The target was a CheY chemotaxis protein, or CheY-like receiver (REC) domain, from Parafilimonas.

Target sequence: MPVFKKALFVDDDVIAINISERLLTFNGFAEEVVAKTDGEQAKAFLLHNKADLPDIIFVDLYMSIMSGVEFIKWLNTWQAKENLHVPVYVLSSSMSIDDFNLVSKHQISGYIVKPLTSGHLKEITTKHANKLHHFLKLY

Starting nanobody, numbered sequentially along the chain: QVQLVESGGALVQPGGSLRLSCAASGFTLSSYISRWYRQAPGKEREWVAGMDKDPSYTSYEDSVKGRFTISRDDARNTVYLQMNSLKPEDTAVYYCNVLGTVSYWGQGTQVTVSS

Modelled complex:
């Protein structure tokens, strides 16, 4: 049984998307993975699907159309307004001081230096164990 | 058994100083980005300060720059917020947060600045 019902993965690198989709499904991490290639598409998806939101979001920090930082700012505001609490995990190719400055002040659930690994997924699964217990009882 | 426990919140007069502590157990603070947030009555929780895994890299919200200092004691597995020149608008519940692959929150400590 998958850990999460639906994961949203936002990254403008199609190769990274394909690898990550396989990783999430192969490890039994998510039943469904929805991929979007920019922040505007991810925003539109969330607004259009408020009745069936993802259980977890992964977003790449650097994207050409609505950057990861811009998307996170919007998402933080939108979730607060709607009283939503979907966890958000940021992906970056580096641990630069600029990345620290961008992510330090935003509400995010975690920060992962790429590549996303089975080890990262295990840490996330452990963190969400109480939610997973409730989720498993429903199946 | 990951836990963050804030302490040091108090009632202080304007212009006073206060040091908040956040003790971590079940994990090593130096492996995480450490952050302080606050939430005033009727307002959204807002970011106050952050410290990278490397403690020489810190960042502050504009209204607290020069007054607040985040620091970390690795031997005690504790992160601090030193608050000087306190103002009534600093009145809030202060929350400790750590950010790595996953994040953890404390339950908060009340700071009240009142004349």
């Amino acid at each position: 049984m998958p850990v999460f019902k639906k994961a949203l993965f936002v990254d403008d690198d199609v190769i990274a998307i394909n690898i990550s989709e396989r990783l999430l499904t192969f490890n039994g991490f998510a039943e469904e993975v929805v991929a979007k290639t920019d922040g505007e598409q991810a925003k539109a998806f969330l607004l259009h699907n408020k009745a069936d939101l993802p259980d977890i979001i992964f977003v790449d920090l650097y994207m050409s159309i609505m950057s990861g930082v811009e998307f996170i700012k919007w998402l933080n505001t939108w979730q607060a307004k709607e009283n939503l609490h979907v966890p958000v995990y940021v992906l970056s190719s580096s641990m630069s001081i600029d990345d620290f400055n961008l992510v330090s002040k935003h509400q995010i659930s975690g920060y992962i230096v790429k590549p996303l690994t089975s080890g990262h997924l295990k840490e996330i699964t452990t963190k969400h164990a109480n939610k997973l217990h409730h989720f498993l009882k429903l199946y | 058994q990951v836990q963050l426990v804030e302490s040091g919140g108090a009632l202080v007069q304007p212009g006073g100083s206060l040091r908040l502590s956040c003790a971590a157990s079940g994990f090593t603070l130096s492996s995480y980005i450490s952050r302080w947030y606050r939430q005033a009555p009727g307002k959204e929780r807002e970011w106050v300060a952050g410290m990278d895994k490397d403690p020489s890299y810190t960042s502050y919200e504009d209204s607290v720059k020069g007054r607040f200092t985040i620091s970390r004691d690795d031997a005690r597995n504790t992160v601090y917020l030193q608050m000087n020149s306190l103002k009534p608008e600093d009145t809030a519940v202060y929350y400790c947060n750590v950010l790595g692959t996953v994040s953890y929150w404390g339950q908060g400590t009340q700071v009240t600045v009142s004349s």

All structures and binding outcomes described here were predicted by computation, and none was measured.

The first variant, G100R, replaced a glycine in the nanobody's CDR3 that formed a backbone-to-backbone hydrogen bond with Tyr111, in a strand of the target. The substitution was predicted to impair binding, and the starting design remained the incumbent. The variant could not be placed reliably on the target, so its contacts were unknown. Where two backbones approach this closely, a side chain may be difficult to accommodate.

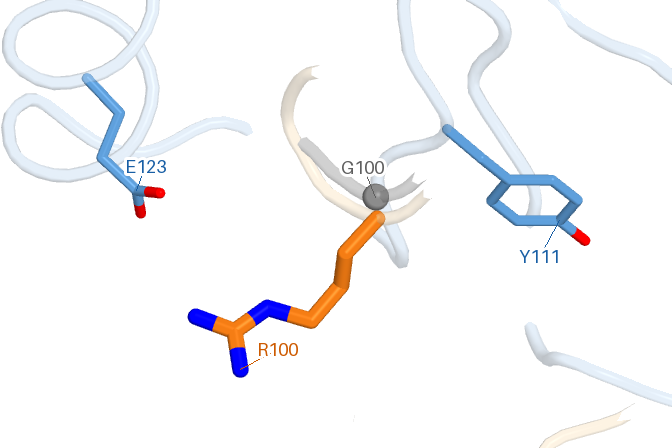
G100R near target Tyr111 and Glu123, with the old side chain in gray, the new one in orange and target residues in blue, as in all the close-ups. The close-ups each come from a single predicted structure, whose polar contacts are dashed; a bond that most other predictions lack is treated as absent in the text.

M51V shortened a CDR2 methionine that only grazed the target's helical Phe100. The calculation showed no clear preference, and the methionine stayed. Valine made the same marginal contact, suggesting that neither side chain contributed much to the interface.

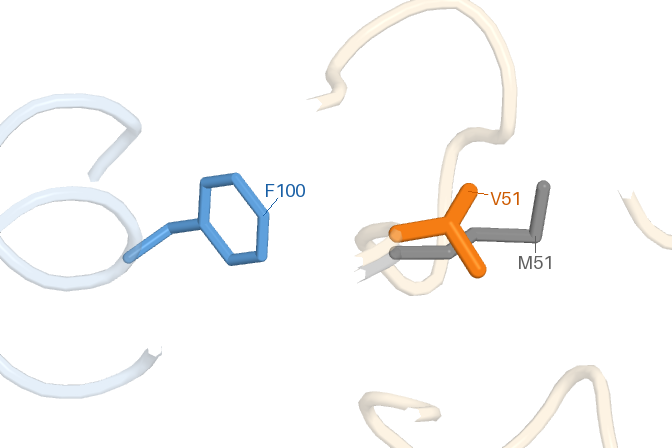
M51V beside target Phe100.

In CDR3, S103K exchanged a serine that lay against target Ser109, hydrogen-bonded to that residue's backbone, and also bonded through its own backbone to target Lys127. Lysine was disfavored by the calculation, and no dependable binding orientation emerged. A long, positive side chain may have been ill suited to a close-fitting polar site with a target lysine nearby.

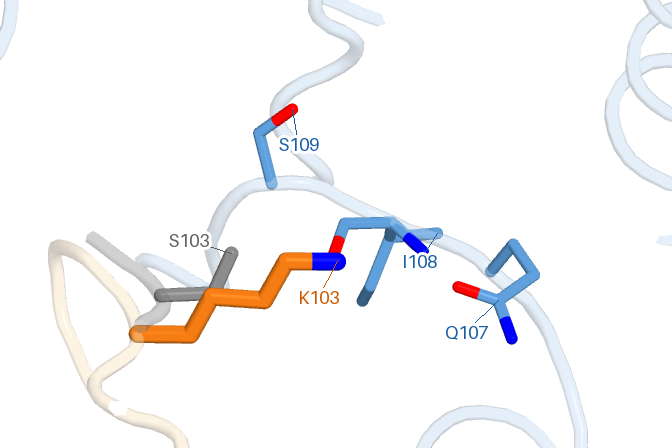
S103K with target Gln107, Ile108 and Ser109.

The neighboring nanobody residue, Val102, rested against Ile124 and Lys127 on a target helix, and V102I enlarged it by one carbon. This was predicted to be harmful. The modelled complex was too uncertain to yield contacts, but since both residues are hydrophobic and branched, limited space was a plausible explanation.

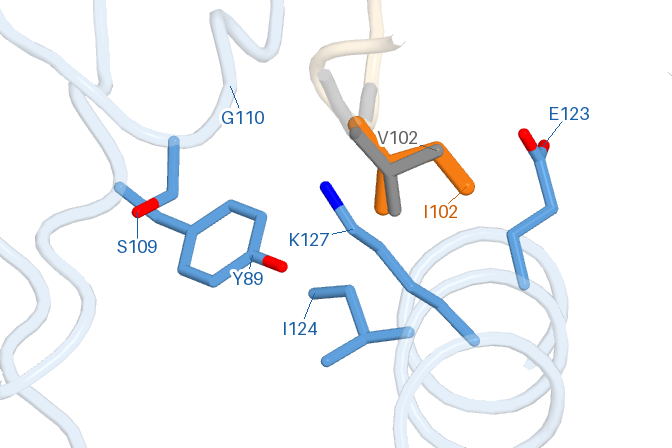
V102I among target Tyr89, Glu123, Ile124 and Lys127.

L99G removed the side chain of a CDR3 leucine that nestled against target Ile108, Gly110 and Tyr111. Binding was predicted to be greatly impaired, and the variant had no well-defined position on the target. Losing the leucine probably both uncovered a nonpolar patch and loosened the loop beside the backbone bond made by the nanobody's Gly100.

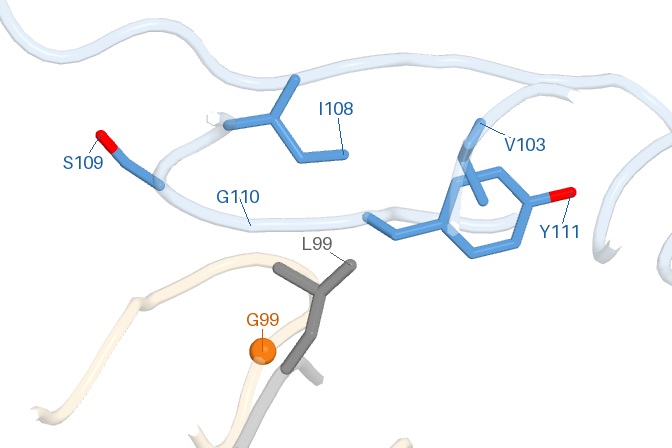
L99G, laid onto the earlier design's pose, with target Ile108, Gly110 and Tyr111.

T101N altered a CDR3 threonine that touched target Ile112, His120 and Glu123 and hydrogen-bonded to the glutamate. The substitution was predicted to be harmless but brought no clear gain, so it was not adopted. Asparagine preserved the bond to Glu123 and the contact with Ile112 while giving up the other packing. Its amide apparently served about as well as the threonine hydroxyl in this setting.

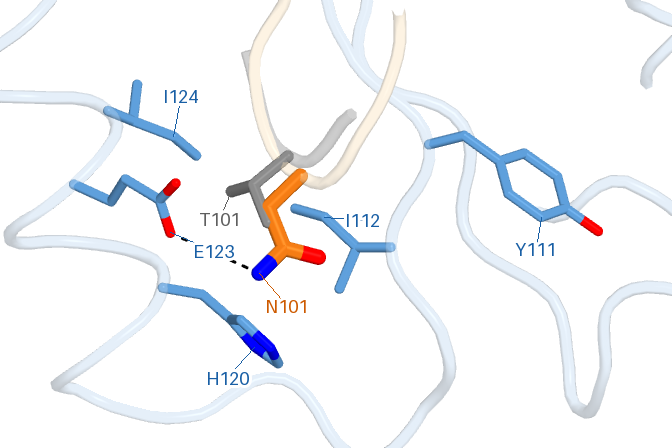
T101N with target Ile112, His120 and Glu123.

L99Q put a polar residue in place of the nanobody leucine that covered target Ile108, Gly110 and Tyr111. The calculation disfavored it, and the variant's placement was again unreliable. Glutamine fared less badly than glycine, which suggested that bulk had some value here but that the patch preferred a hydrophobic partner.

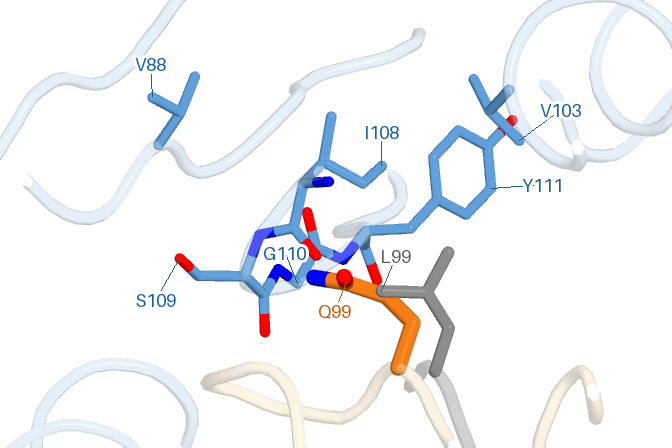
L99Q, laid onto the earlier design's pose, with target Ile108, Gly110 and Tyr111.

In CDR2, D52Y replaced an aspartate whose only contact was with the ring of target Phe100. The substitution was predicted to improve binding greatly, and this variant became the incumbent. The tyrosine spread across target Met95, Ser96, Ile97 and Phe100 and hydrogen-bonded to the backbone of Met95 and Ile97. It probably suited this junction of loop and helix because its ring could cover nonpolar surface while its hydroxyl reached the exposed main chain.

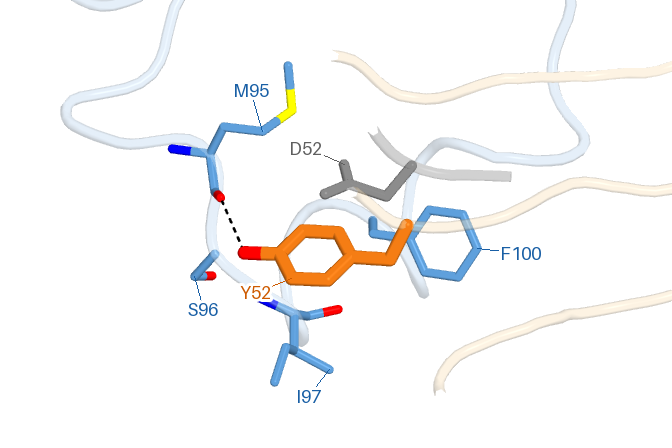
D52Y with target Met95, Ser96, Ile97 and Phe100.

Y52F removed only the hydroxyl from that tyrosine, which lay along the target from Met95 to Phe100 and bonded to its backbone. A large impairment of binding was predicted, and Tyr52 was retained. Phenylalanine touched the same target residues but formed no hydrogen bonds. The comparison indicated that an aromatic ring alone was insufficient and that the hydroxyl supplied much of the advantage.

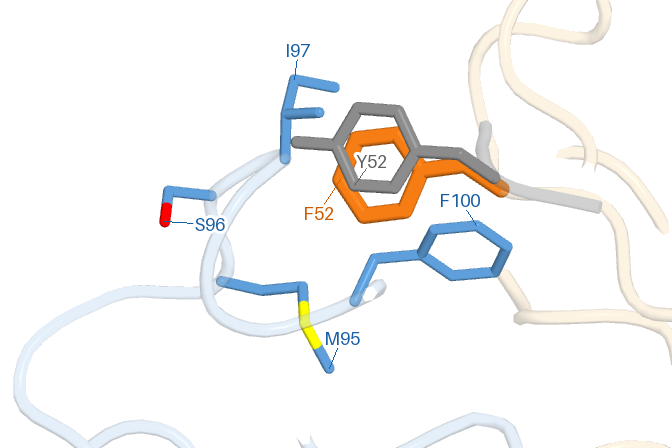
Y52F with target Met95, Ser96, Ile97 and Phe100.

G100D introduced an acidic side chain at the CDR3 glycine whose backbone paired with target Tyr111. It was predicted to be harmful. The pairing survived, and the nanobody's Thr101 gained a backbone bond to Tyr111 as well, but the aspartate sat close to the similarly charged target Glu123, and the nanobody's Tyr52 lost its packing against target Met95. Repulsion may have contributed, although the earlier setback with arginine suggested that the site favored glycine for reasons beyond charge.

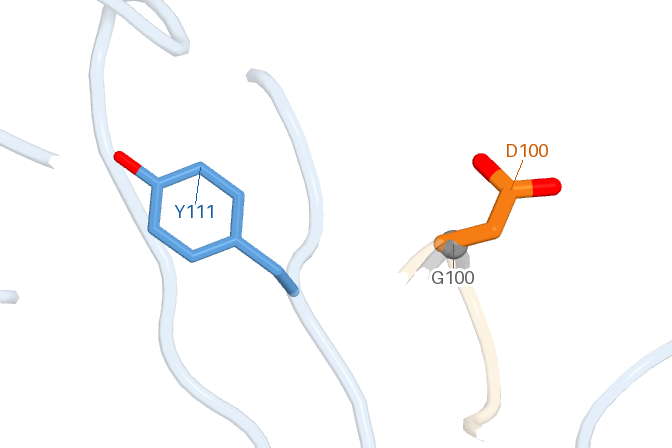
G100D beside target Tyr111.

In CDR1, I33V trimmed an isoleucine that contacted both Met95 and Phe100 of the target in the incumbent. The calculation strongly disfavored the smaller residue. Valine still reached Phe100 but no longer met Met95, and a new hydrogen bond from the nanobody's Arg35 to the backbone of target Val103 did not compensate. The extra carbon of isoleucine seemed to complete the hydrophobic cluster that also held the nanobody's Tyr52.

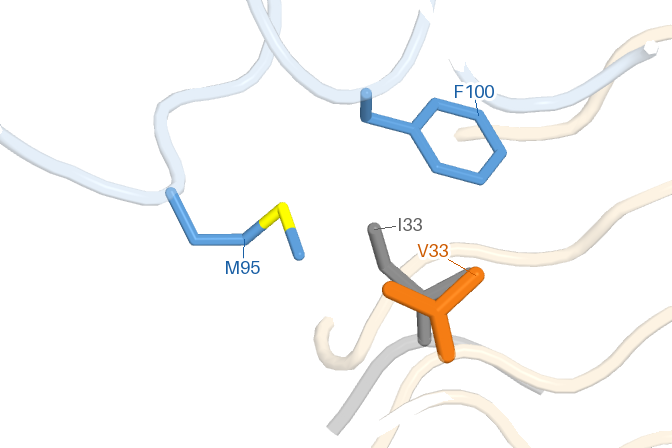
I33V with target Met95 and Phe100.

T101N was then applied to the incumbent carrying Tyr52, in which the CDR3 threonine touched target His120 and Glu123 and bonded to the latter. Here it was predicted to improve binding, and the D52Y/T101N design became the incumbent. Asparagine kept the bond and the packing with Glu123 and exchanged the His120 contact for one with target Ile112. Threonine had reached Ile112 in the starting design but not in this background, so recovering that contact may explain why a previously neutral substitution now helped.

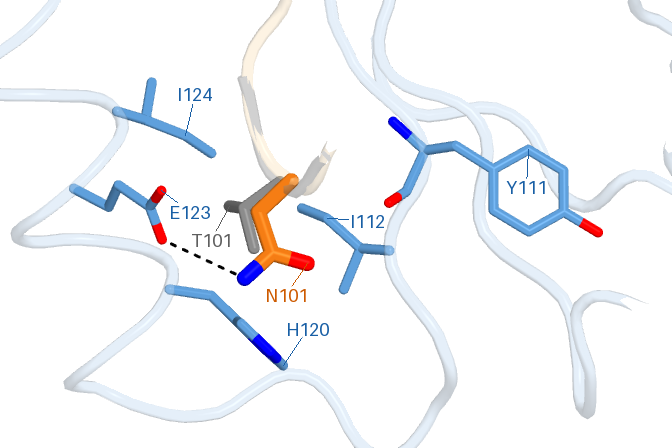
T101N in the Tyr52 background, with target Ile112, His120 and Glu123.

Y104E changed a CDR3 tyrosine that only brushed target Glu123 and Lys127. Binding was predicted to be essentially unchanged, and the tyrosine was kept. The glutamate formed a salt bridge with Lys127, while the nanobody's Val102 lost contact with target Tyr89. These effects may have canceled, or the ion pair may have been worth little at the edge of the interface, where water competes for both charges.

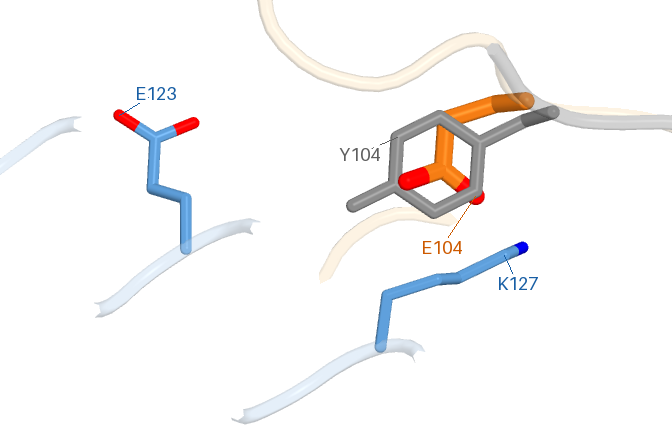
Y104E with target Glu123 and Lys127.

R35M replaced a CDR1 arginine that lay against target Ser104 and hydrogen-bonded to the backbone of Ser104 and His106. Methionine was predicted to impair binding. It maintained the contact with Ser104 but made neither bond, although the nanobody's framework Tyr37 gained one to the Ser104 backbone. Carbonyl groups at the end of a helix are good partners for arginine, and a nonpolar chain presumably could not satisfy them.

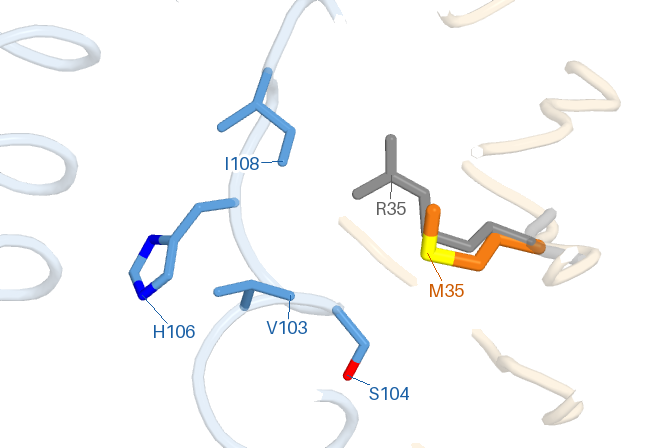
R35M with target Val103, Ser104 and His106.

In CDR2, K53L exchanged a lysine that had only a glancing contact with target Met95. The substitution was predicted to be very harmful. Leucine made no persistent contact with the target, while in distant CDR3, Ser103 gained a bond to the backbone of target Ser109 and Tyr104 settled against target Lys127. These contacts did not explain so large a loss.

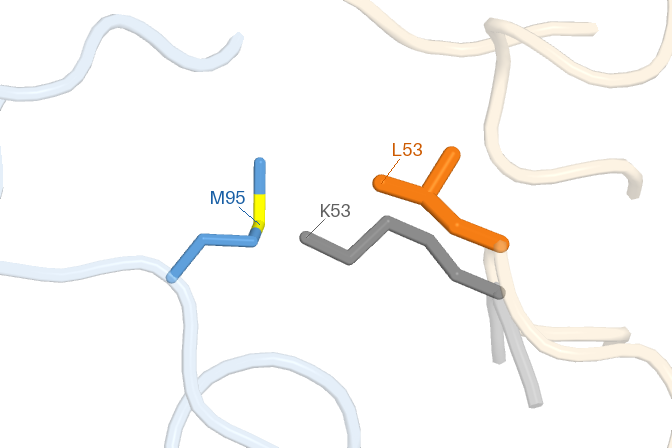
K53L beside target Met95.

Y57T shortened a CDR2 tyrosine that rested on target Ile97. It was strongly disfavored by the calculation. Threonine touched target Phe100 instead, and the nanobody's Tyr52 lost its contact with target Ser96. The two CDR3 contacts gained with K53L appeared here too, without offsetting the loss. The large ring may have both covered Ile97 and helped to position Tyr52.

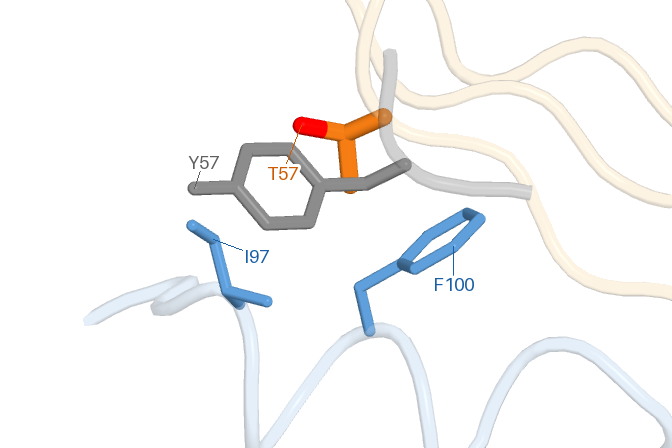
Y57T with target Ile97 and Phe100.

Y57L placed an aliphatic side chain at the same nanobody position, where tyrosine had met target Ile97. Leucine was likewise predicted to impair binding greatly. It did contact Ile97, but the nanobody's Tyr52 again lost target Ser96, and its Asn101 no longer packed against target Glu123. Merely touching Ile97 was therefore not enough, and the loss shared by both replacements supported the idea that Tyr57 helped to organize CDR2.

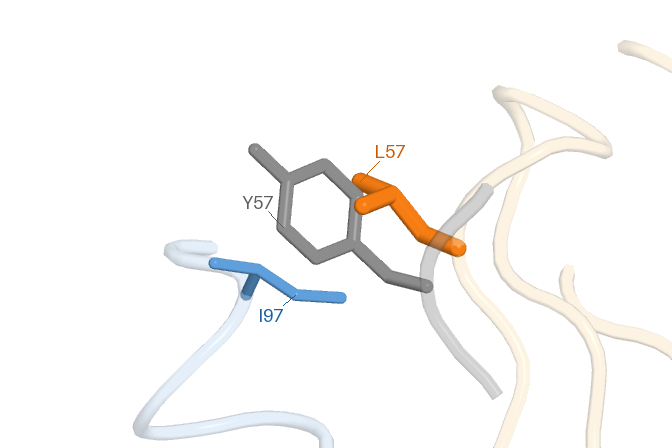
Y57L beside target Ile97.

N101P replaced the CDR3 asparagine that contacted target Ile112 and Glu123 and hydrogen-bonded to the glutamate. The calculation disfavored proline, leaving the incumbent in place. The new residue touched only target His120. Unlike threonine and asparagine, proline had no hydrogen to donate to Glu123, and its ring may also have constrained the backbone next to the nanobody's Gly100.

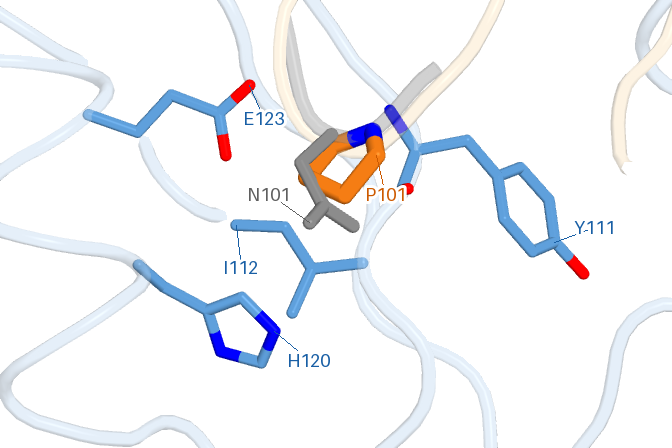
N101P with target Ile112, His120 and Glu123.

The best design overall was D52Y/T101N, which was predicted to bind far better than the starting nanobody, although its modelled interface was only moderately certain.

Final sequence: QVQLVESGGALVQPGGSLRLSCAASGFTLSSYISRWYRQAPGKEREWVAGMYKDPSYTSYEDSVKGRFTISRDDARNTVYLQMNSLKPEDTAVYYCNVLGNVSYWGQGTQVTVSS

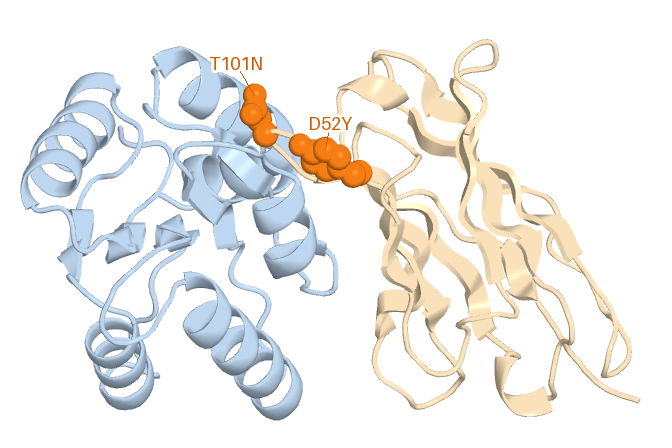
The whole final complex, with the target in pale blue, the nanobody in pale orange and the side chains that differ from the start as orange spheres.

Taken together, the predictions favored a binder that combined closely fitted nonpolar side chains with hydrogen bonds to the target's backbone. Around target Met95, Ile97 and Phe100, they favored tyrosine at nanobody position 52, with its hydroxyl bonded to the main chain, flanked by isoleucine at 33 and tyrosine at 57. The backbone of target Ser104 and His106 was better served by arginine than by methionine at nanobody position 35. Framework Tyr37 and Trp47 and CDR2 Ser59 also bonded to this part of the target in the final model, but were never varied.

Along the target's surface from Ile108 to Ile112 and the adjacent helix, the predictions favored a CDR3 with hydrophobic leucine at 99, glycine at 100 pairing with target Tyr111, a hydrogen-bond donor for target Glu123 at 101 (preferably asparagine once Tyr52 was present), compact valine at 102 and small, polar serine at 103. They argued against charged residues at nanobody position 100, enlargement of 102 or 103, proline at 101, and loss of nonpolar bulk at 33 or 99. Removing the hydroxyl at 52 or the ring at 57 was also disfavored, as was leucine in place of Lys53, despite that lysine's slight contact. Peripheral positions 51 and 104 tolerated the substitutions tried, but even a new salt bridge from the latter brought no predicted gain.